# Fitting a nanobody to the helices of an ArnR1-like protein

How does a binder cover a greasy stretch of helix while satisfying the polar and charged side chains around it? That is the problem posed by this ArnR1-like winged helix-turn-helix domain-containing protein from Methanomicrobia.

Target sequence: MAAKNERKLEVLKFVDQEGEVTSDQLVDTFGMEVHNARMQLQRYWQAGLLYRRMINRKMKQRAYKISEKGLDRISWLEENNQTFSARMRRIVKRMGKRMIT

Starting nanobody: EVQLVESGGGLVQPGGSLRLSCAASGGISSSDITGWFRQAPGKEREFVAAIKWGSGSTAYADSVKGRFTISADNSKNTAYLQMNSLKPEDTAVYYCAKIYSASRVDWGQGTLVTVSS

Structure prediction before any mutation:
């Protein structure tokens, strides 16, 4: 599974939680570079995961909202992320055990 | 051998934000896992967050879920830890790590984060 799928999960959940977001909110929340934030939102909109609207025509600023496909994608990605989380818990537990013994 | 260079630590007030960076030298593969750990004075080093470069899968310690976000930029071979809503109990030296297995971890030098009024 590509690295962009798991970044996609965190961004899509953020959009869902906020209701509607701009790229500046991604910069503030995730610490990503502004161009990358814009590209990610545009890519997700092109994939049908987000709806968008123009909120400032002069600056070409857009706001984005989660779509039905976006909600379905969140559900699928959450299942995969739980698997990695379980694996990391096991690795970290073993790291502590090995250091003690 | 990989060298990890952390940056972004400092002093911040409660409720504030910081972004830590971990630049890796050498190649990064899709199976690589980069993590953040932290160690407060008098305590054992504890897990904070990890990301798998290929899949982008993430994992977080319960104490930081919803407040911290780990990410990676393949073009810069750099992982980031965005820390929001910081609390005094987040005060620690934060270590970037490349995790190969439970028995093999490459550690960075650490960056101090202090959350205090």
């Amino acid at each position: 599974m590509a690295a962009k799928n798991e970044r996609k999960l965190e961004v899509l959940k953020f959009v869902d939680q906020e209701g509607e977001v701009t790229s500046d909110q991604l910069v503030d929340t995730f610490g990503m570079e502004v161009h990358n934030a814009r590209m990610q939102l545009q890519r997700y909109w092109q994939a049908g995961l987000l709806y968008r609207r123009m909120i400032n025509r002069k600056m070409k600023q857009r706001a984005y909202k989660i779509s039905e496909k976006g909600l379905d994608r969140i559900s699928w990605l959450e299942e995969n992320n739980q698997t990695f989380s379980a694996r990391m818990r096991r690795i970290v537990k073993r790291m502590g055990k090995r250091m003690i013994t | 051998e990989v060298q990890l260079v952390e940056s972004g630590g400092g002093l911040v007030q409660p409720g504030g934000s910081l972004r830590l960076s971990c630049a890796a030298s050498g190649g990064i593969s899709s199976s690589d896992i980069t993590g953040w750990f932290r160690q407060a004075p008098g305590k054992e080093r504890e897990f904070v967050a990890a990301i798998k470069w290929g899949s982008g899968s993430t994992a977080y310690a319960d104490s930081v879920k919803g407040r911290f976000t780990i990410s990676a930029d393949n073009s810069k071979n750099t992982a980031y830890l965005q820390m929001n809503s910081l609390k005094p109990e987040d005060t620690a030296v934060y270590y970037c790590a490349k995790i190969y297995s439970a028995s093999r971890v490459d550690w960075g030098q650490g960056t101090l984060v202090t959350v205090s009024s």

Numbering runs sequentially along each chain, not by an antibody scheme. Every structure and binding outcome here is a computed prediction, not a measurement.

At the start, the binder's Ile33, Ala50 and Ala59 meet the target's Phe84 and Met88, while its Phe37, Val105 and Trp107 rest on the target's Met95. Each variant edits the binder and is compared with the incumbent, the best design so far.

## 1. What follows from serine 55 to leucine and serine 103 to tyrosine?

Ser55, in CDR2, has no steady partner, and Ser103, in CDR3, lies against the target's Arg98. Predicted binding is about the same, so the starting design stays. Leu55 finds no lasting contact either, and Tyr103 still meets Arg98. The binder's Ala102 gains a backbone hydrogen bond to that arginine, to little apparent effect.

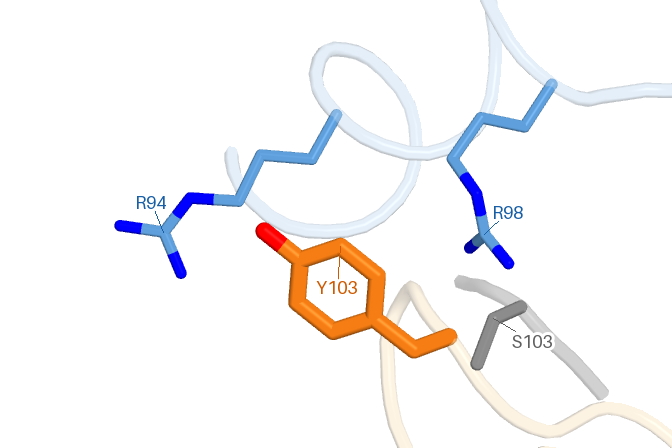
Serine 103 to tyrosine near the target's Arg94 and Arg98, with the old side chain gray, the new one orange and target residues blue. The close-ups each come from a single predicted structure, whose polar contacts are dashed; some don't hold up in repeat predictions, and the text doesn't count them.

## 2. How do isoleucine 51 to leucine and threonine 58 to tryptophan fare?

Both sit in CDR2. Ile51 grazes the target's Phe84, while Thr58 hydrogen-bonds to its Asn81 and Ser85. The variant is predicted to bind better and becomes the incumbent.

The pose shifts, with Leu51 against the target's Ala2 and Trp58 across its Asn5, Glu6, Leu9 and Asn81. The binder's Ser55, Ser57 and Tyr60 gain hydrogen bonds to Asn5, Asn80 and Glu6, respectively. A broad indole ring plausibly helps recruit the target's first helix, though the two edits share the credit.

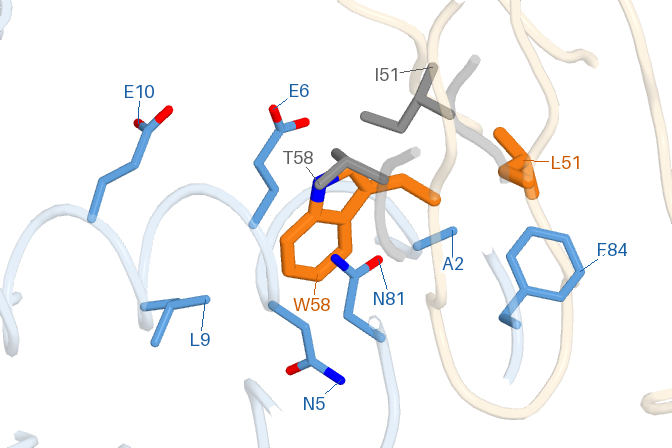
Threonine 58 to tryptophan and isoleucine 51 to leucine, with the target's Ala2, Asn5, Glu6, Leu9 and Asn81.

## 3. What about alanine 50 to methionine and tryptophan 58 to tyrosine?

Ala50, in CDR2, nestles against the target's Phe84 and Met88, and Trp58 covers the patch around its Leu9. This pair is predicted to bind worse and is dropped. No reliable pose emerges. Methionine may crowd a tight spot, or tyrosine may cover too little surface.

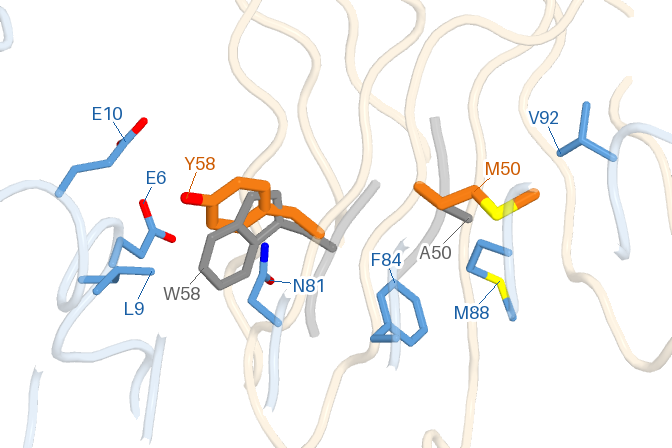
Tryptophan 58 to tyrosine and alanine 50 to methionine, with the target's Glu6, Leu9, Phe84 and Met88.

## 4. What does serine 55 to arginine do?

Ser55 now makes a backbone hydrogen bond to the target's Asn5. With arginine the design is predicted to bind better, and the edit is carried forward. That bond persists, while one between the backbones of the binder's Ala72 and the target's Met1 disappears. These contacts do not explain the gain.

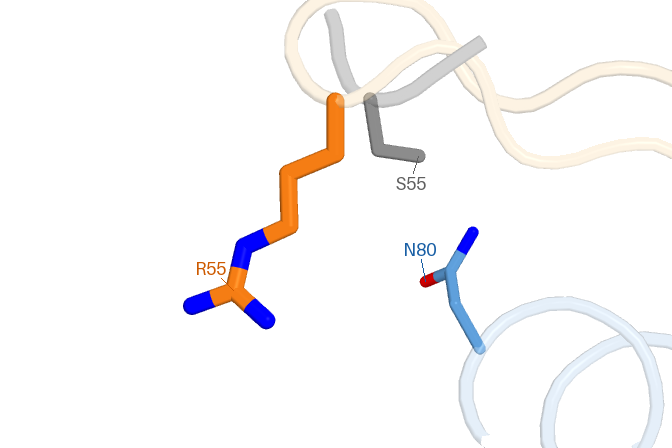
Serine 55 to arginine beside the target's Asn80.

## 5. Where do leucine 51 to lysine and serine 103 to alanine lead?

Leu51 touches the target's Ala2, and Ser103 its Arg98. The result is predicted to bind far worse, leaving the incumbent in place. The binding arrangement becomes uncertain. One edit adds a charge and the other removes a hydroxyl, and this variant cannot separate their effects.

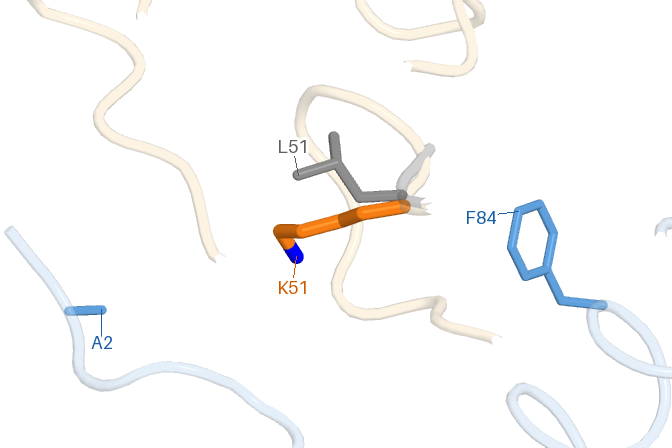
Leucine 51 to lysine near the target's Ala2 and Phe84.

## 6. And leucine 51 to lysine alone?

Here only the leucine against the target's Ala2 changes. Again the variant is predicted to bind far worse and is discarded. It has no dependable pose, and lysine alone evidently suffices for the loss. Position 51 often faces a nanobody's core, where a charge could unsettle CDR2.

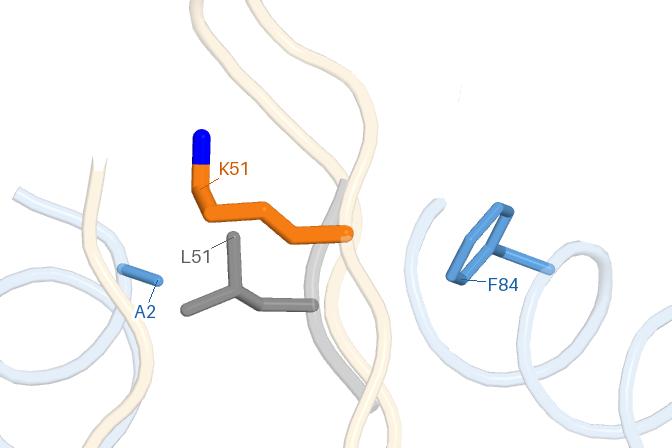
The lone edit leucine 51 to lysine, with the target's Ala2 and Phe84.

## 7. What comes of alanine 59 to tyrosine and alanine 102 to tryptophan?

Ala59, in CDR2, contacts the target's Phe84, Ser85 and Met88, while Ala102, in CDR3, contacts its Ile91 and Arg94. The prediction hardly moves, and neither edit is kept.

The rings retain those partners, with Tyr59 adding Arg89 and Trp102 adding Arg98. The binder's Ser71 also reaches the target's Ala3. However, the binder's Phe37, Phe47 and Ser103 lose touch with Val92, Met88 and Arg98, respectively, so gains and losses may cancel.

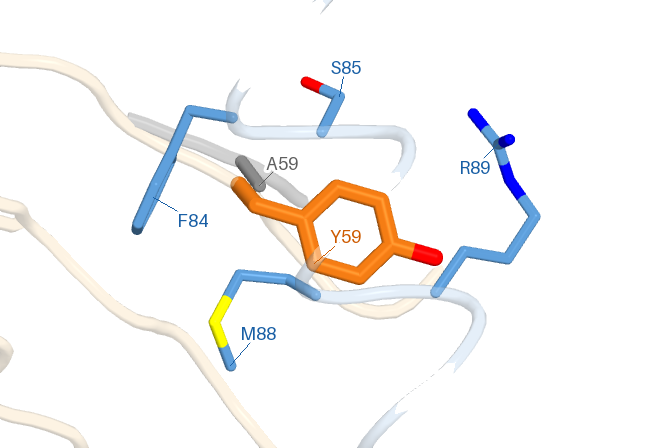
Alanine 59 to tyrosine among the target's Phe84, Ser85, Met88 and Arg89.

## 8. How does alanine 59 to methionine compare?

The same alanine, against the target's Phe84, Ser85 and Met88, now changes by itself. The variant is predicted to bind about as well as the incumbent, which remains. Met59 extends to the target's Arg89, but the binder's Phe47 again leaves Met88. Extra bulk here seems to trade one contact for another.

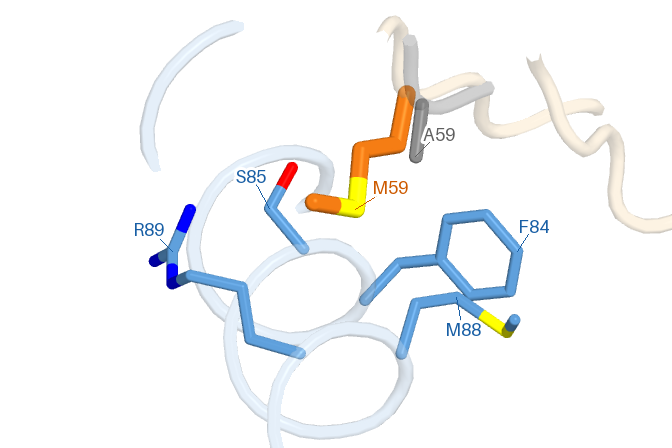
Alanine 59 to methionine with the target's Phe84, Ser85, Met88 and Arg89.

## 9. What is the effect of serine 101 to arginine?

Ser101, in CDR3, only brushes the target's Ile91. Arginine is predicted to bind far worse and is not adopted. No convincing pose is found. A long cation may sit poorly near this arginine-rich helix, or the loop may simply need a small residue.

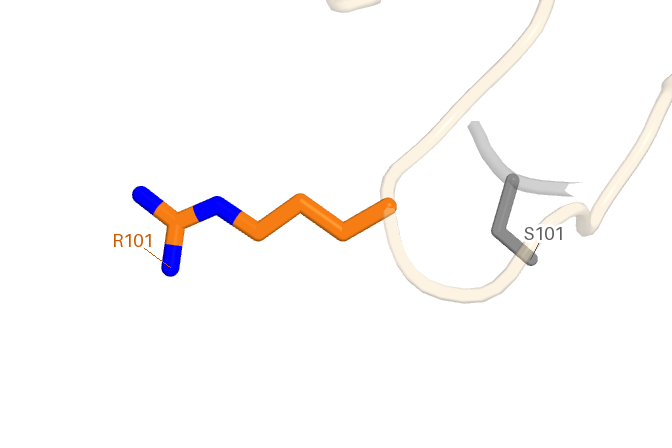
Serine 101 to arginine, overlaid on the earlier pose, with no target residue close enough to draw.

## 10. What happens with glycine 56 to leucine?

Gly56, in CDR2, lightly touches the target's Met1, Ala2 and Asn5. This variant is predicted to bind far worse, so glycine stays. Leu56 does pack against Asn5, while the binder's Phe47 loses the target's Met88. Glycine probably allows a close approach or a backbone turn that a side chain hinders.

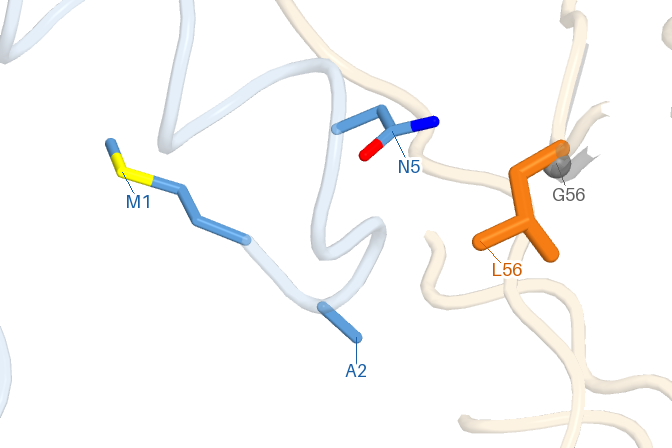
Glycine 56 to leucine beside the target's Met1, Ala2 and Asn5.

## 11. What about tryptophan 58 to serine with serine 101 to leucine?

Trp58 spans the target's Asn5, Glu6, Leu9 and Asn81, with a backbone hydrogen bond to the last. Ser101 skims the target's Ile91. Together the edits are predicted to bind far worse, and both are set aside. The pose cannot be trusted. Losing the ring's broad surface is a plausible cause, but so is enlarging position 101.

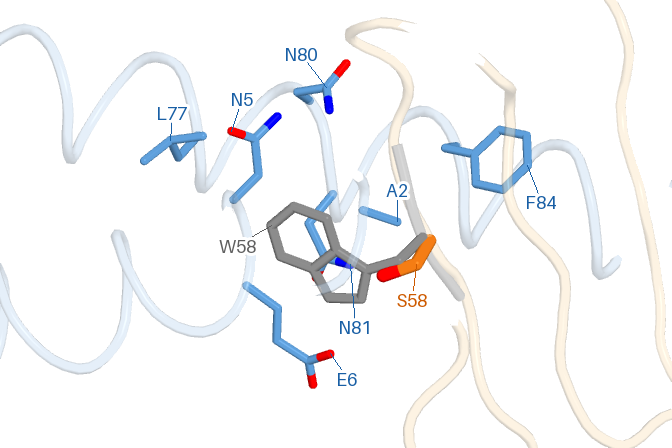
Tryptophan 58 to serine, overlaid on the earlier pose, near the target's Asn5, Glu6 and Asn81.

## 12. How do serine 57 to glutamate and tryptophan 58 to glutamine turn out?

Ser57, in CDR2, hydrogen-bonds to the target's Asn80 and touches its Phe84, while Trp58 links the first helix with Asn81. The variant is predicted to bind worse, and the incumbent holds.

In a shifted pose, Glu57 lies against Asn80 and Phe84, and Gln58 keeps only the backbone bond to Asn81. The binder's Asn74 gains the target's Ala3, but its Arg55 and Tyr60 let go of Asn5 and Glu6. The likely cost is a looser hold on the first helix.

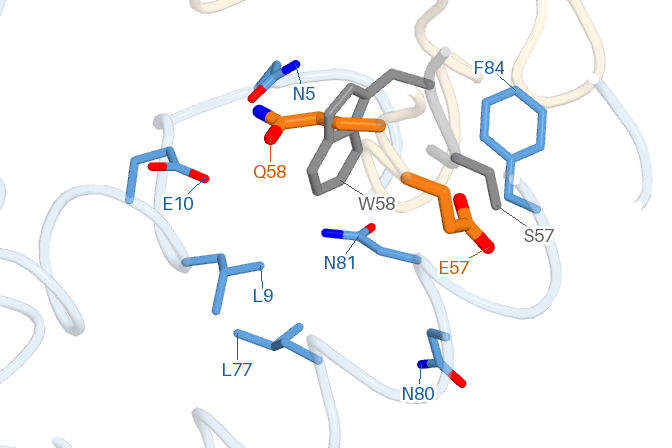
Tryptophan 58 to glutamine and serine 57 to glutamate, with the target's Asn5, Leu9, Asn80, Asn81 and Phe84.

## 13. What follows from lysine 52 to serine and serine 57 to methionine?

Lys52, in CDR2, rests on the target's Phe84, close to the like charge of its Arg87. Ser57 contacts the target's Asn80 and Phe84. This combination is predicted to bind better and takes over as the incumbent.

Ser52 keeps the Phe84 contact without the positive charge. Met57 stretches across the target's Trp76, Asn80, Asn81 and Phe84, and the binder's Arg55 gains a hydrogen bond to Asn80. Less repulsion and a flexible nonpolar chain against aromatic rings could both help, though neither edit is tested alone.

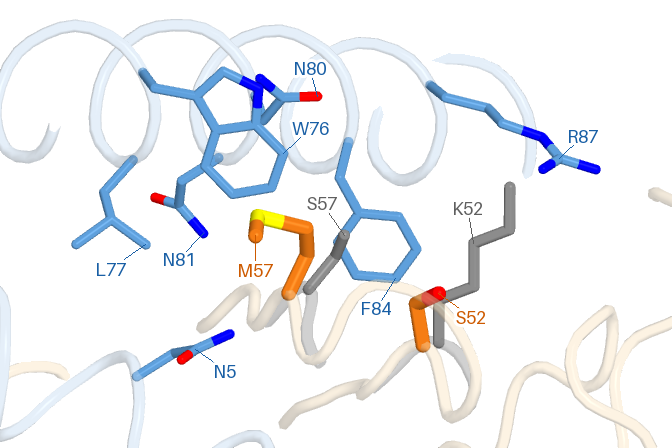
Serine 57 to methionine and lysine 52 to serine, with the target's Trp76, Asn80, Asn81, Phe84 and Arg87.

## 14. What does leucine 51 to phenylalanine bring?

Leu51 now makes only glancing contact with the target's Ala2 and Phe84. Phenylalanine is predicted to bind far worse and is dropped. It packs against Ala2, but the binder's Ala102 loses the target's Ile91. Taken with the lysine result, this suggests that the position needs an aliphatic shape as well as nonpolar character.

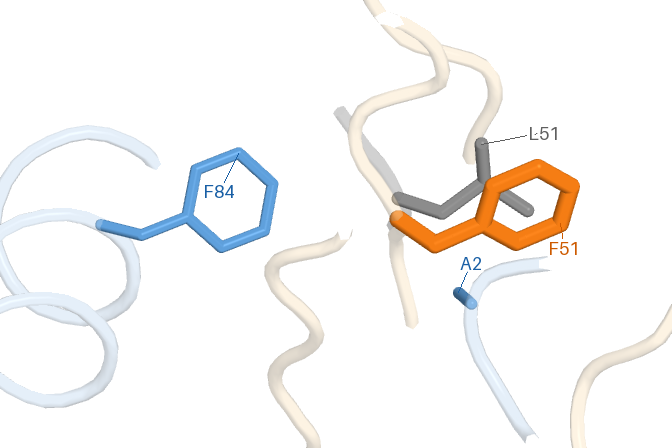
Leucine 51 to phenylalanine near the target's Ala2 and Phe84.

## 15. How do serine 101 to phenylalanine and alanine 102 to histidine fare?

Ser101 sits at the edge of the target's Ile91, and Ala102 lies on Ile91 and Arg94. The pair is predicted to bind far worse, so CDR3 stays unchanged. No settled pose appears. Every larger residue tried at 101 accompanies a steep loss, which hints at a size limit, although histidine may contribute.

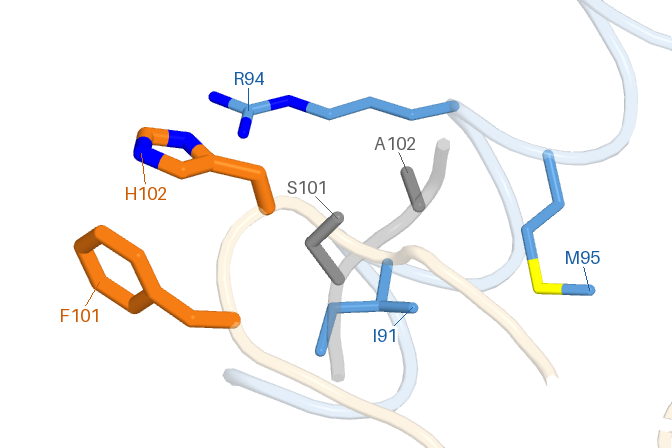
Alanine 102 to histidine and serine 101 to phenylalanine, overlaid on the earlier pose, with the target's Ile91, Arg94 and Met95.

## 16. Where do glycine 56 to tyrosine and tyrosine 100 to arginine lead?

Gly56 now forms a backbone hydrogen bond with the target's Asn5, and Tyr100, in CDR3, just reaches its Arg87. The variant is predicted to bind far worse and is not kept. Tyr56 meets Ala2 in place of that bond, Arg100 has no steady partner, and the binder's Ala102 slips off Ile91. A disturbed CDR2 turn or added charge near Arg87 could be responsible.

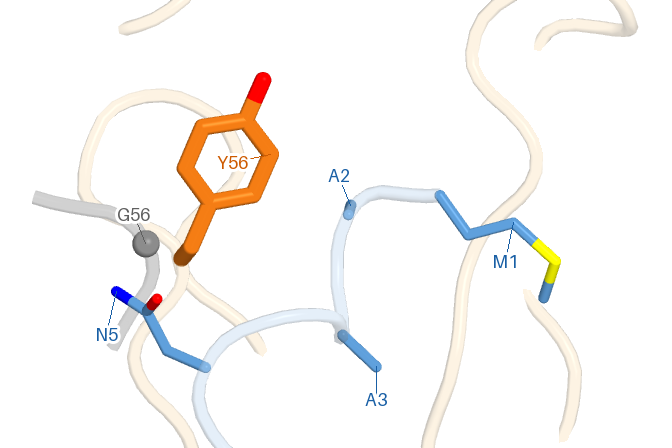
Glycine 56 to tyrosine with the target's Met1, Ala2, Ala3 and Asn5.

## 17. What comes of glycine 56 to phenylalanine and valine 105 to tyrosine?

Gly56 holds the target's Asn5 through a backbone bond, while Val105, in CDR3, leans on its Met95. With both rings the design is predicted to bind far worse, and the incumbent stands. The pose is unresolved. Crowding at 56 would fit the earlier variants, leaving the effect of Tyr105 unknown.

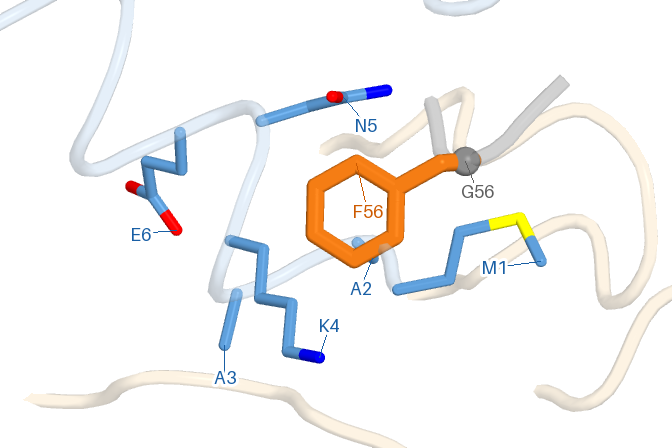
Glycine 56 to phenylalanine, overlaid on the earlier pose, beside the target's Met1 through Glu6.

## 18. What happens with alanine 102 to leucine?

Ala102 contacts the target's Ile91 and Arg94. Leucine is predicted to bind far worse, so alanine is retained. Leu102 touches the same two residues, and the contacts offer no explanation. Size alone is an unconvincing reason, since tryptophan is tolerated here in variant 7, albeit with another edit and an earlier incumbent.

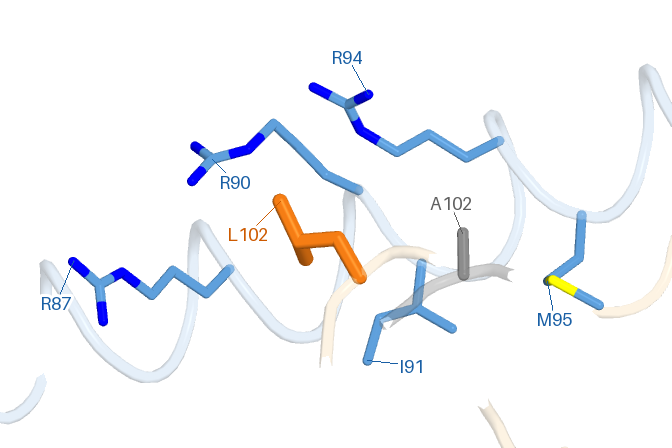
Alanine 102 to leucine near the target's Arg87, Arg90, Ile91, Arg94 and Met95.

## 19. What about glycine 54 to arginine and glycine 56 to alanine?

In CDR2, Gly54 grazes the target's Met1, and Gly56 bonds to its Asn5. This variant is predicted to bind far worse and is set aside. It yields no credible pose. Even a methyl group at 56 may strain the turn, but replacing the glycine at 54 could do so too.

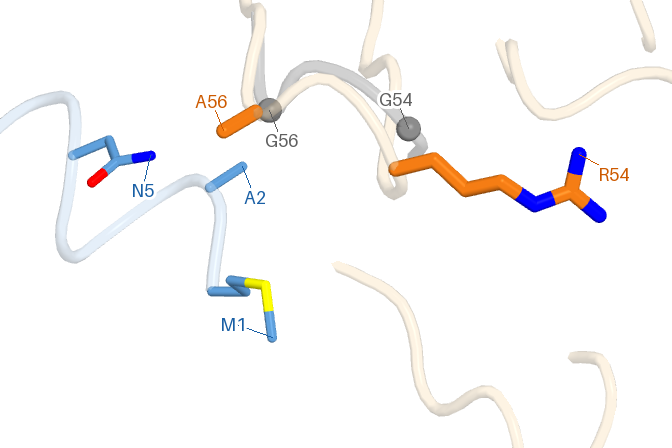
Glycine 56 to alanine and glycine 54 to arginine, overlaid on the earlier pose, with the target's Met1, Ala2 and Asn5.

## What does this target want from a binder?

The best design overall is variant 13, carrying Leu51, Ser52, Arg55, Met57 and Trp58, all in CDR2. It is predicted to bind far better than the start, with moderate confidence in the modelled interface.

Final nanobody: EVQLVESGGGLVQPGGSLRLSCAASGGISSSDITGWFRQAPGKEREFVAALSWGRGMWAYADSVKGRFTISADNSKNTAYLQMNSLKPEDTAVYYCAKIYSASRVDWGQGTLVTVSS

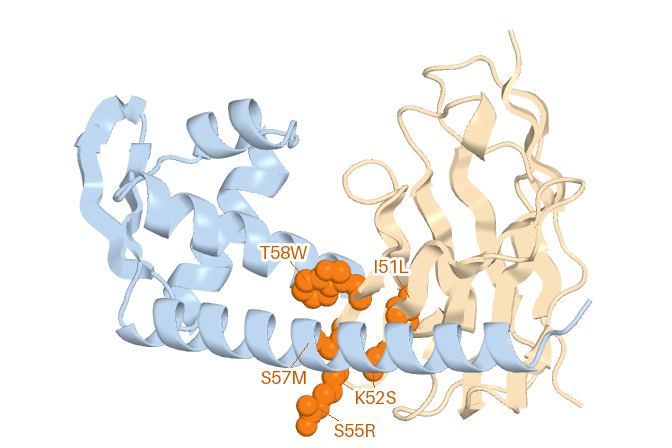
The final complex, with the target pale blue, the binder pale orange and side chains that differ from the start as orange spheres.

The predictions favor nonpolar cover along the target's Phe84, Met88, Ile91, Val92 and Met95. The binder supplies it with Ile33, Ala50, Ala59, Ile99, Ala102 and Val105, joined by framework residues Phe37, Phe47 and Trp107.

They also favor a CDR2 that bridges to the first helix. That means a broad tryptophan at 58 over the target's Asn5, Glu6 and Leu9, a flexible methionine at 57 toward its Trp76, and a small neutral residue at 52 near its Arg87, though these arrive in paired edits. Hydrogen bonds complete the bridge, from the binder's Arg55 to Asn5 and Asn80, Gly56 to Asn5, and Tyr60 to Glu6.

The predictions argue for keeping glycine at 56 and a small residue at 101, and for avoiding lysine or phenylalanine at 51, smaller residues at 58 and leucine at 102. Enlarging position 59 adds a contact but brings no predicted gain.